# Antibody substitutions against a PepSY domain-containing protein

A threonine in one of the target's loops sits where the starting antibody's heavy chain (HC) and light chain (LC) meet, touched by both. The target is a PepSY domain-containing protein from Hyphomicrobiales, and the binder is an antibody Fv. All structures and binding changes here are computed predictions, unconfirmed by experiment.

Target sequence: MASPTCTKEPQEKWLSEETMKQQIAEMGFKNIKVFKKTTSGCYEIYGYNKDGKKAEVYFNPVTGEIVENNVD

Starting design: VH: EVQLVESGGGLVQPGGSLRLSCAASEFTDSNYAMSWVRQAPGKGLEWVSVIQLDVDTKYADSVKGRFTISRDSSKNTLYLQMNSLRAEDTAVYYCARPGYYDNFEYWGQGTLVTVSS VL: DIQMTQPPSPLFASVGDRVTITCRASQSIYEFLAWYQQKPGKAPKLLIYKADELESGVPSRFSGSGSETEFTLTISSLQPDDFATYYCQQTLDLLFTFGQGTKVEIK

Modelled complex:
Amino acid sequence: MASPTCTKEPQEKWLSEETMKQQIAEMGFKNIKVFKKTTSGCYEIYGYNKDGKKAEVYFNPVTGEIVENNVD
Amino acid sequence: EVQLVESGGGLVQPGGSLRLSCAASEFTDSNYAMSWVRQAPGKGLEWVSVIQLDVDTKYADSVKGRFTISRDSSKNTLYLQMNSLRAEDTAVYYCARPGYYDNFEYWGQGTLVTVSS
Amino acid sequence: DIQMTQPPSPLFASVGDRVTITCRASQSIYEFLAWYQQKPGKAPKLLIYKADELESGVPSRFSGSGSETEFTLTISSLQPDDFATYYCQQTLDLLFTFGQGTKVEIK
């Protein structure tokens, strides 16, 4: 199973964690339990979407766009 | 199936240098991360370094400033340049490839580095 | 750095025993934990990822549980092929760290 690849840009071009977290909150994600960088070039969160469902979400750290959204 | 083969190990004196290589049998654009993990004789596993995207590198404190990880994606080859070697660097060196949750799915069979007078 | 601690080695067991190996993290790593099996002269082999997910091809007698800081690997009925050393690894922080290993030996 291959990991999702979000960007091939080096980390110096990534949105800051503060900016990414702000954008994640603006999307309606709440109660973020995990915020990490992945070896496949993503920001990954583990938390809850606006509907209160558990979600594991991968973001392109350059654009802030969702690449993969896994909801329970 | 991904196969990883390390080479370049051998006997080297303290203060010396050695370059390890890891050849991958196939290359995918979806995962550019590769890692070195070492194991001293009779001891446990110790993570050494990871590279992602050819330029984003991280090192264990024990090797920072002495070891340099690099990758030649055109040759599907990972390198570990080891300088200022010490007796405590004696180990089998494995290359490994992170998977979906950054666990190490694929491992080579290792190459032995012995640092001794 | 996140430190991973495994209980003193070796752990003595007999074929057919239920074997439980524990691993503790110095801070919460949520479910970002992997388990590896290693036999002498061989590379480590991934058994469990994300704390409780069984890697393809691993026998179902292996299972993982736990979250946050305390994790267990369980072998429900030890087989002769299972005498080996087992390592946990945190995968939350990309400065990866392994536990010291727990060697399962014949009693």

Numbering is sequential along each chain and follows no antibody scheme. Binder residues carry HC or LC; unlabelled residues, like that threonine, Thr39, are the target's.

## HC N31D and HC L53Y

What do HC N31D and HC L53Y do to the starting design?

Predicted binding is stronger, and this variant becomes the working design. In CDR-H1, HC Asn31 only grazes Thr5, whereas aspartate forms a salt bridge with Lys8. In CDR-H2, HC Tyr53 keeps leucine's contact with Lys8 and adds a hydrogen bond to the Ser40 backbone. Either substitution could account for the gain.

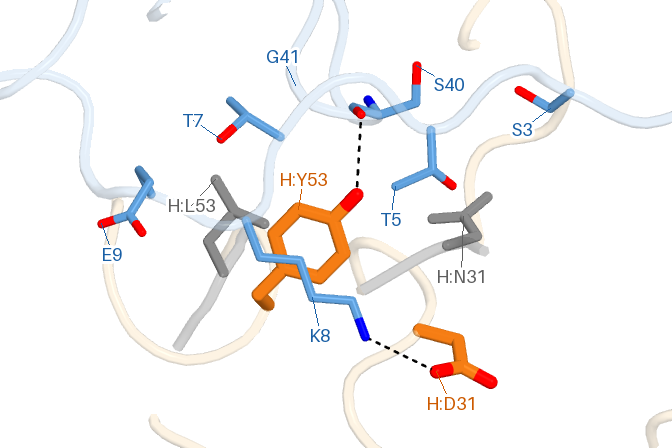
HC L53Y and HC N31D near Thr5, Lys8 and Ser40, with old side chains gray, new ones orange and target residues blue. Each close-up shows one of several predicted models, with close polar atoms joined by dashes; a bond that most other predictions lack is treated as absent in the text.

## HC S30L, LC L92R and LC L94E

How does a variant with HC S30L, LC L92R and LC L94E fare?

It ranks far worse than the working design. In CDR-L3, LC Leu92 rests against Lys36, and LC Leu94 against Lys37, Thr38 and Thr39. Arginine bonds to the Phe35 backbone instead, while glutamate hardly reaches the target. HC position 30 makes no lasting contact either way, so lost nonpolar packing is the likely cost.

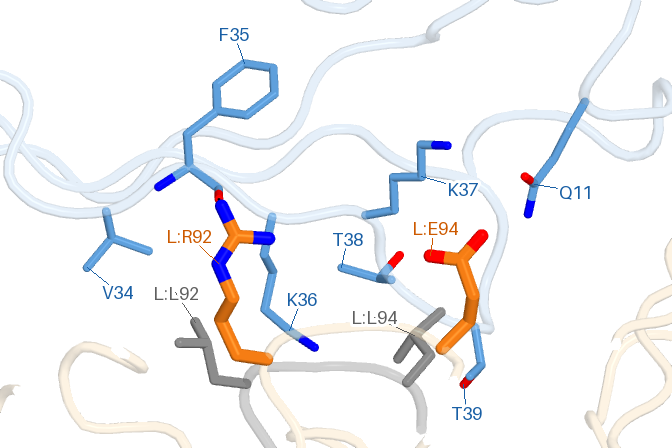
LC L94E and LC L92R beside Phe35, Lys36, Lys37 and Thr39.

## HC Y53V and LC L92F

What follows from pairing HC Y53V with LC L92F?

The pair scores above the working design and is kept. HC Val53 gives up tyrosine's contact with Lys8 but stays against Ser40, and its backbone hydrogen-bonds to that of Thr39. Neighbouring HC Asp54 now engages Gln11 and Trp14, suggesting that a smaller side chain lets the loop reseat. LC Phe92 lies against Lys36 as leucine does; its share is unknown.

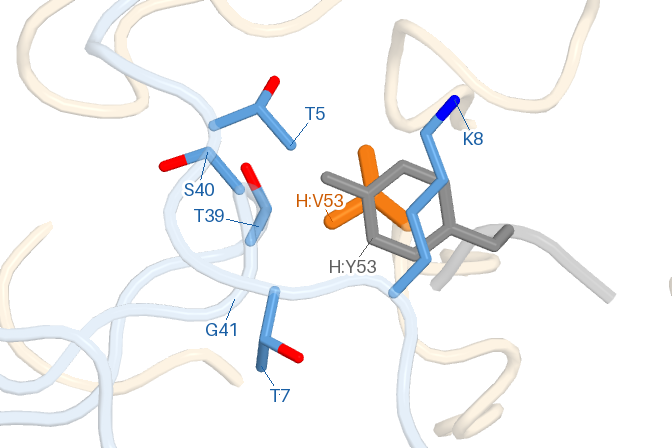
HC Y53V near Lys8, Thr39 and Ser40.

## HC V53L and HC Y100F

Where do HC V53L and HC Y100F leave the design?

Predicted binding is much weaker, so neither is adopted. HC Leu53 reaches back to Lys8 and loses the backbone bond with Thr39. In CDR-H3, HC Phe100 lacks tyrosine's hydroxyl, loses the bonds to Glu68 and Asn70, and touches only Ala2 and Ser3. The whole pose shifts, making blame hard to assign.

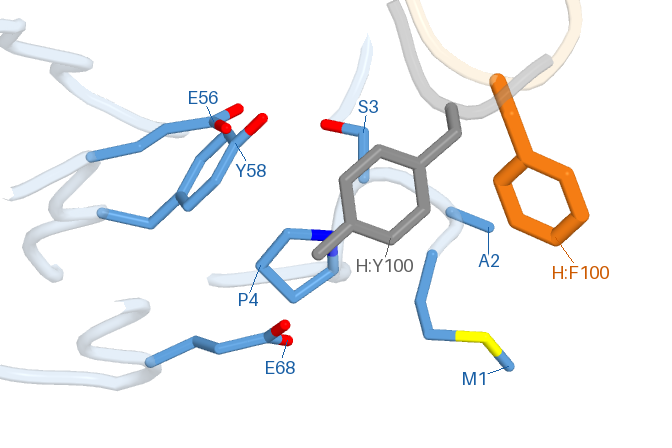
HC Y100F near Ala2, Ser3, Tyr58 and Glu68.

## HC Q52A, HC Y100F and LC E53R

What if HC Y100F comes with HC Q52A and LC E53R?

This variant ranks better, and all three carry forward. HC Phe100 trades tyrosine's bonds with Glu68 and Asn70 for a largely nonpolar pocket including Pro4, Cys6, Cys42, Tyr58 and Val67. HC Ala52 touches Thr39 as glutamine does. In CDR-L2, LC Arg53 pairs with Glu56, where glutamate has no lasting partner. Phenylalanine's fit appears to depend on its surroundings, here including HC Val53 and the smaller HC Ala52.

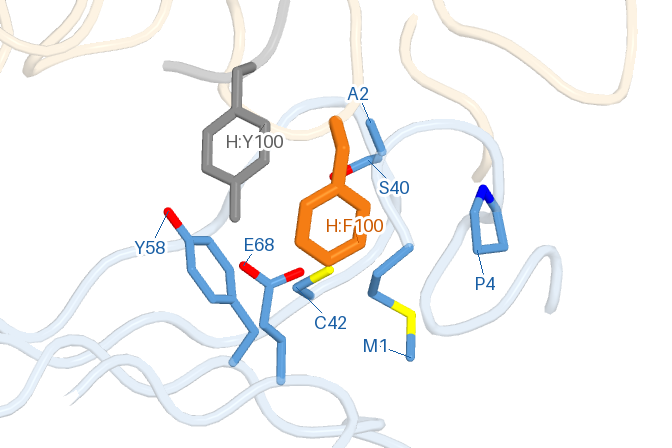
HC Y100F among Pro4, Cys42, Tyr58 and Glu68.

## HC Y32L, HC D54W and HC Y101W

How do HC Y32L, HC D54W and HC Y101W compare with the working design?

They score far below it. HC Trp54 spreads over more target surface than aspartate, but HC Ala52 loses its contact with Thr39 and HC Val53 its backbone bond there, so the bulk probably displaces the loop. HC Trp101 keeps tyrosine's packing without its hydrogen bond to Glu68. HC position 32 has no lasting contact in either form.

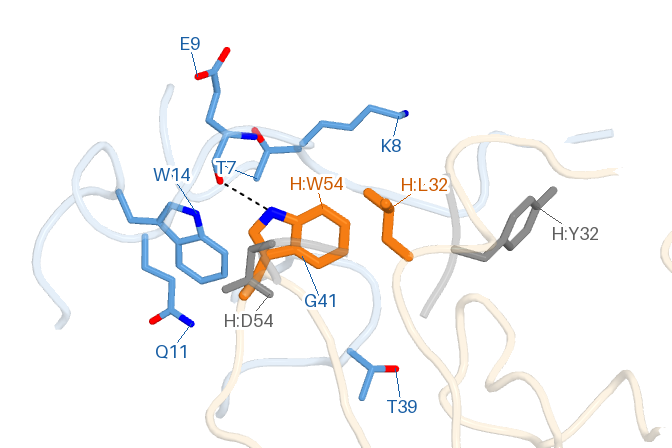
HC D54W and HC Y32L, with Lys8, Gln11, Trp14 and Thr39.

## HC D54N, HC F100S and LC Y30P

What is the effect of HC D54N, HC F100S and LC Y30P?

Predicted binding is weaker. HC Ser100 leaves the pocket that phenylalanine fills and bonds to the target's N-terminal backbone. HC Asn54 turns from Gln11 and Trp14 toward Lys8 and Glu9. In CDR-L1, LC Pro30 keeps Val34 but loses tyrosine's contacts with Lys33 and Tyr46. Removing the aromatic rings plausibly costs more than the new hydrogen bonds return.

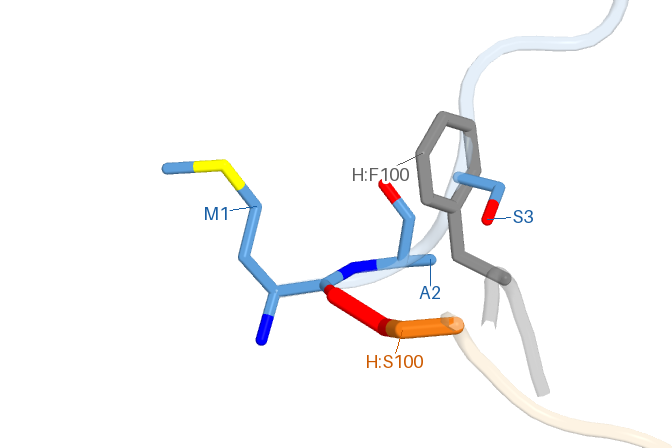
HC F100S near Met1, Ala2 and Ser3, with the old binder laid onto the new pose.

## HC F100Q and LC R53M

And HC F100Q together with LC R53M?

The variant ranks worse. HC Gln100 bonds to Ser3 and Glu68 and touches Pro4, but abandons most of phenylalanine's pocket. LC Met53 loses arginine's salt bridge to Glu56. Like serine, glutamine seems a poor substitute for a ring on this nonpolar surface, though neither is tested alone.

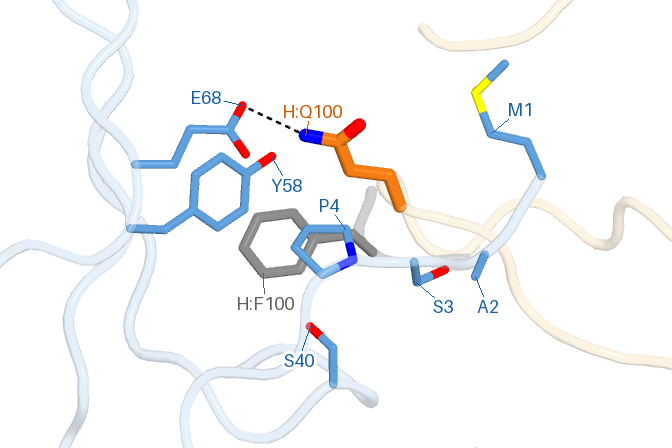
HC F100Q beside Ser3, Pro4 and Glu68.

## LC E31G and LC R53E

What happens with LC E31G and LC R53E?

The variant ranks about level, and the working design stays. LC Gly31 gives up glutamate's hydrogen bond to Tyr46, and LC Glu53 gives up arginine's bridge to Glu56. Salt bridges from HC Asp102 to Lys36 and LC Lys50 to Glu44 also disappear. The contacts do not explain why this costs so little.

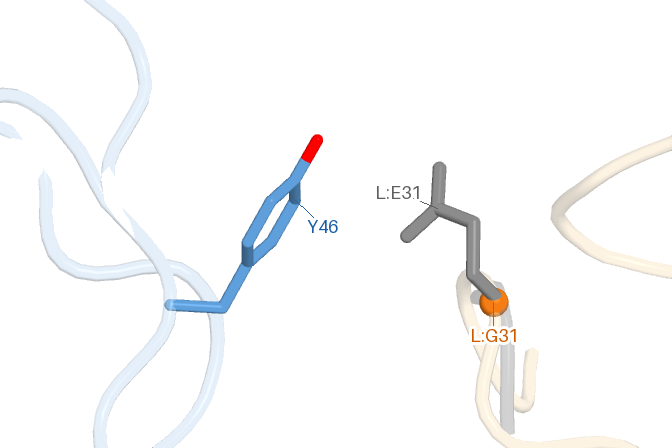
LC E31G next to Tyr46.

## HC D56S and HC Y101K

How does the design respond to HC D56S and HC Y101K?

Predicted binding is stronger, and both join the working design. HC Lys101 lies against Tyr58 as tyrosine does, while replacing a hydrogen bond to Glu68 with a salt bridge. Lysine's long stem and charged tip suit that pairing. HC position 56 only brushes Gln11 before and after, so lysine is the likelier contributor.

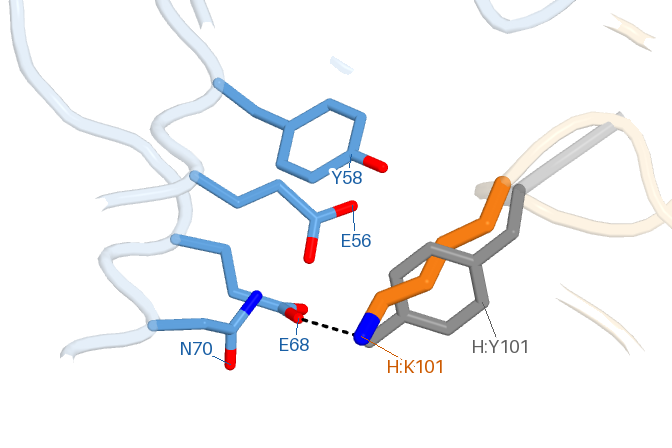
HC Y101K near Glu56, Tyr58 and Glu68.

## HC E105D and LC F32K

What comes of HC E105D with LC F32K?

The result scores far below the working design. LC Phe32 sits against Val34, Lys36 and Glu44. Lysine there bridges to Glu44 and Glu56, but sacrifices the ring's packing and brings a positive charge close to Lys36, which together may outweigh the new bridges. HC position 105 stays out of lasting contact.

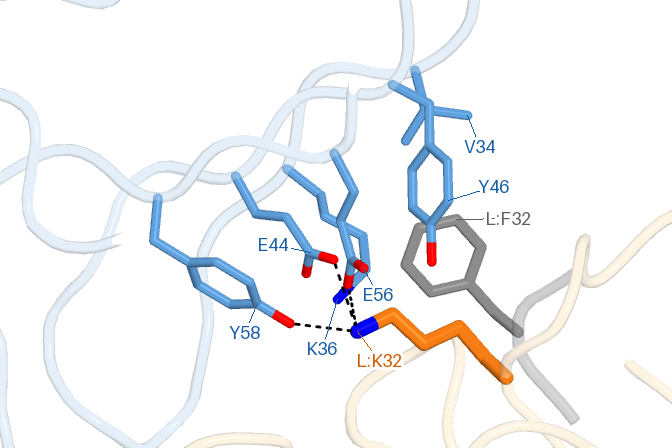
LC F32K among Val34, Lys36, Glu44 and Glu56.

## HC D31F and LC F92W

Where does a variant with HC D31F and LC F92W rank?

It ranks far worse. HC Phe31 still touches Lys8 but cannot form aspartate's salt bridge. LC Trp92 keeps phenylalanine's contact with Val34 and adds Lys36, while LC Tyr30 loses Lys33. The missing charge pair is a plausible cause, although the larger ring may also disturb its neighbours.

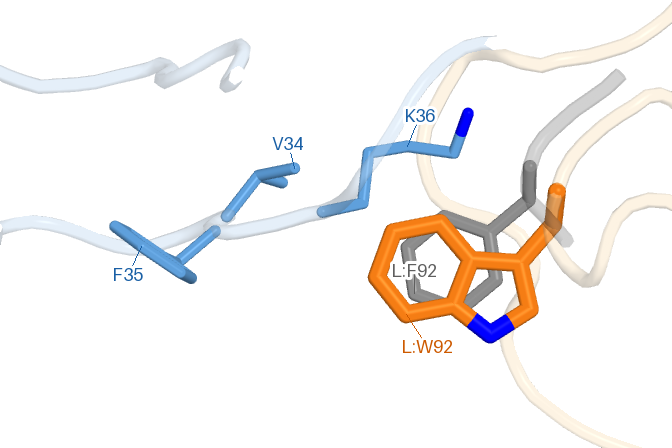
LC F92W beside Val34, Phe35 and Lys36.

## LC E31M and LC K50W

What about LC E31M combined with LC K50W?

Predicted binding is much weaker. In CDR-L2, LC Lys50 bridges to Glu44 and Glu56 and bonds to Tyr58; tryptophan merely leans on Tyr46. LC Met31 loses glutamate's links to Tyr46 and Lys54. Because the earlier variant with LC E31G holds level, swapping lysine for a bulky neutral ring is the stronger suspect.

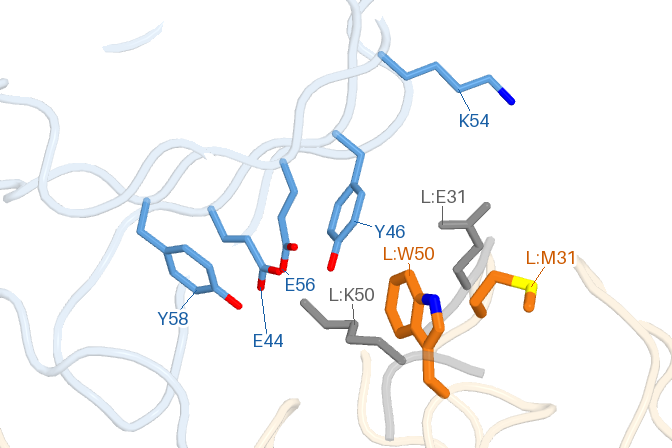
LC K50W and LC E31M near Glu44, Tyr46, Lys54 and Glu56.

## HC D54E and LC F92M

How do HC D54E and LC F92M turn out?

They score below the working design. HC Glu54 preserves aspartate's contacts with Gln11 and Trp14 and adds Lys8, and LC Met92 touches Val34 as phenylalanine does. These local contacts do not explain the decline, though HC Phe100's loss of Pro4 and Thr5 hints at a less snug fit elsewhere.

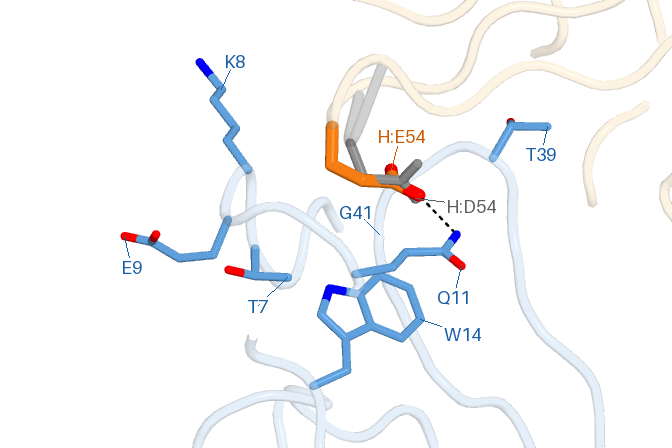
HC D54E near Lys8, Gln11 and Trp14.

## HC S56R and LC Y30T

What do HC S56R and LC Y30T bring?

The variant ranks worse and is set aside. Unlike serine, HC Arg56 settles against Gln11 and bonds to the Thr38 backbone, but HC Asp54 loses its hold on Gln11. LC Thr30 retains Val34 without tyrosine's reach to Lys33 and Tyr46. Competition for Gln11, the lost ring, or both could be responsible.

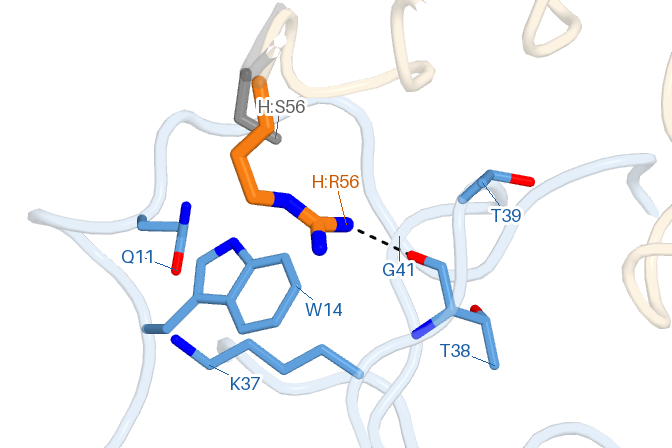
HC S56R beside Gln11, Trp14 and Thr38.

## The resulting design

Which design ranks best overall?

It is the variant that introduces HC D56S and HC Y101K, with predicted binding far stronger than at the start. Altogether it carries HC N31D, Q52A, L53V, D56S, Y100F and Y101K, plus LC E53R and L92F.

Final sequence: VH: EVQLVESGGGLVQPGGSLRLSCAASEFTDSDYAMSWVRQAPGKGLEWVSVIAVDVSTKYADSVKGRFTISRDSSKNTLYLQMNSLRAEDTAVYYCARPGFKDNFEYWGQGTLVTVSS VL: DIQMTQPPSPLFASVGDRVTITCRASQSIYEFLAWYQQKPGKAPKLLIYKADRLESGVPSRFSGSGSETEFTLTISSLQPDDFATYYCQQTFDLLFTFGQGTKVEIK

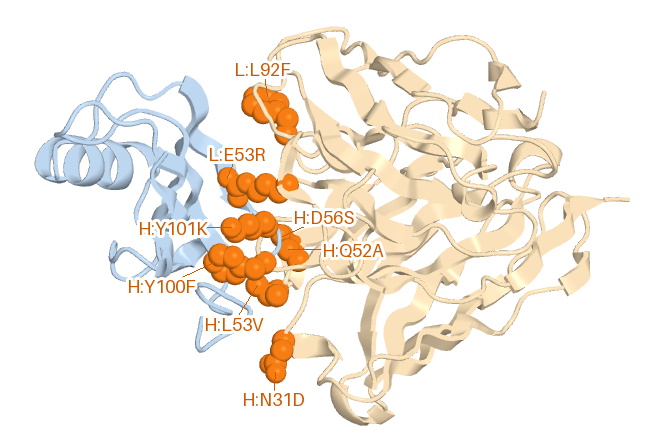
The final complex, with the target pale blue, the binder pale orange and side chains that differ from the start as orange spheres.

## What does this target want from a binder?

The predictions favor a close fit around Thr39: compact HC Ala33, Ala52 and Val53, hydrogen bonds from HC Asp102, and nonpolar LC Leu94 and Phe96. They also favor HC Phe100 in the pocket by Cys42, Tyr58 and Val67, and aromatic LC Tyr30, Phe32 and Phe92 around Val34.

Around that packing, the favored designs match charges: HC Asp31 with Lys8, HC Lys101 with Glu68, and LC Lys50 with Glu44 and Glu56. The short HC Asp54 holds Gln11 and Trp14, while LC positions 31 and 53 appear more forgiving.

The predictions disfavor serine or glutamine at HC 100, larger residues at HC 54, charges at LC 32, 92 and 94, and rings replacing the charges at HC 31 and LC 50. Since every variant combines substitutions, these preferences are inferences. New contacts often fail to compensate when they displace established ones.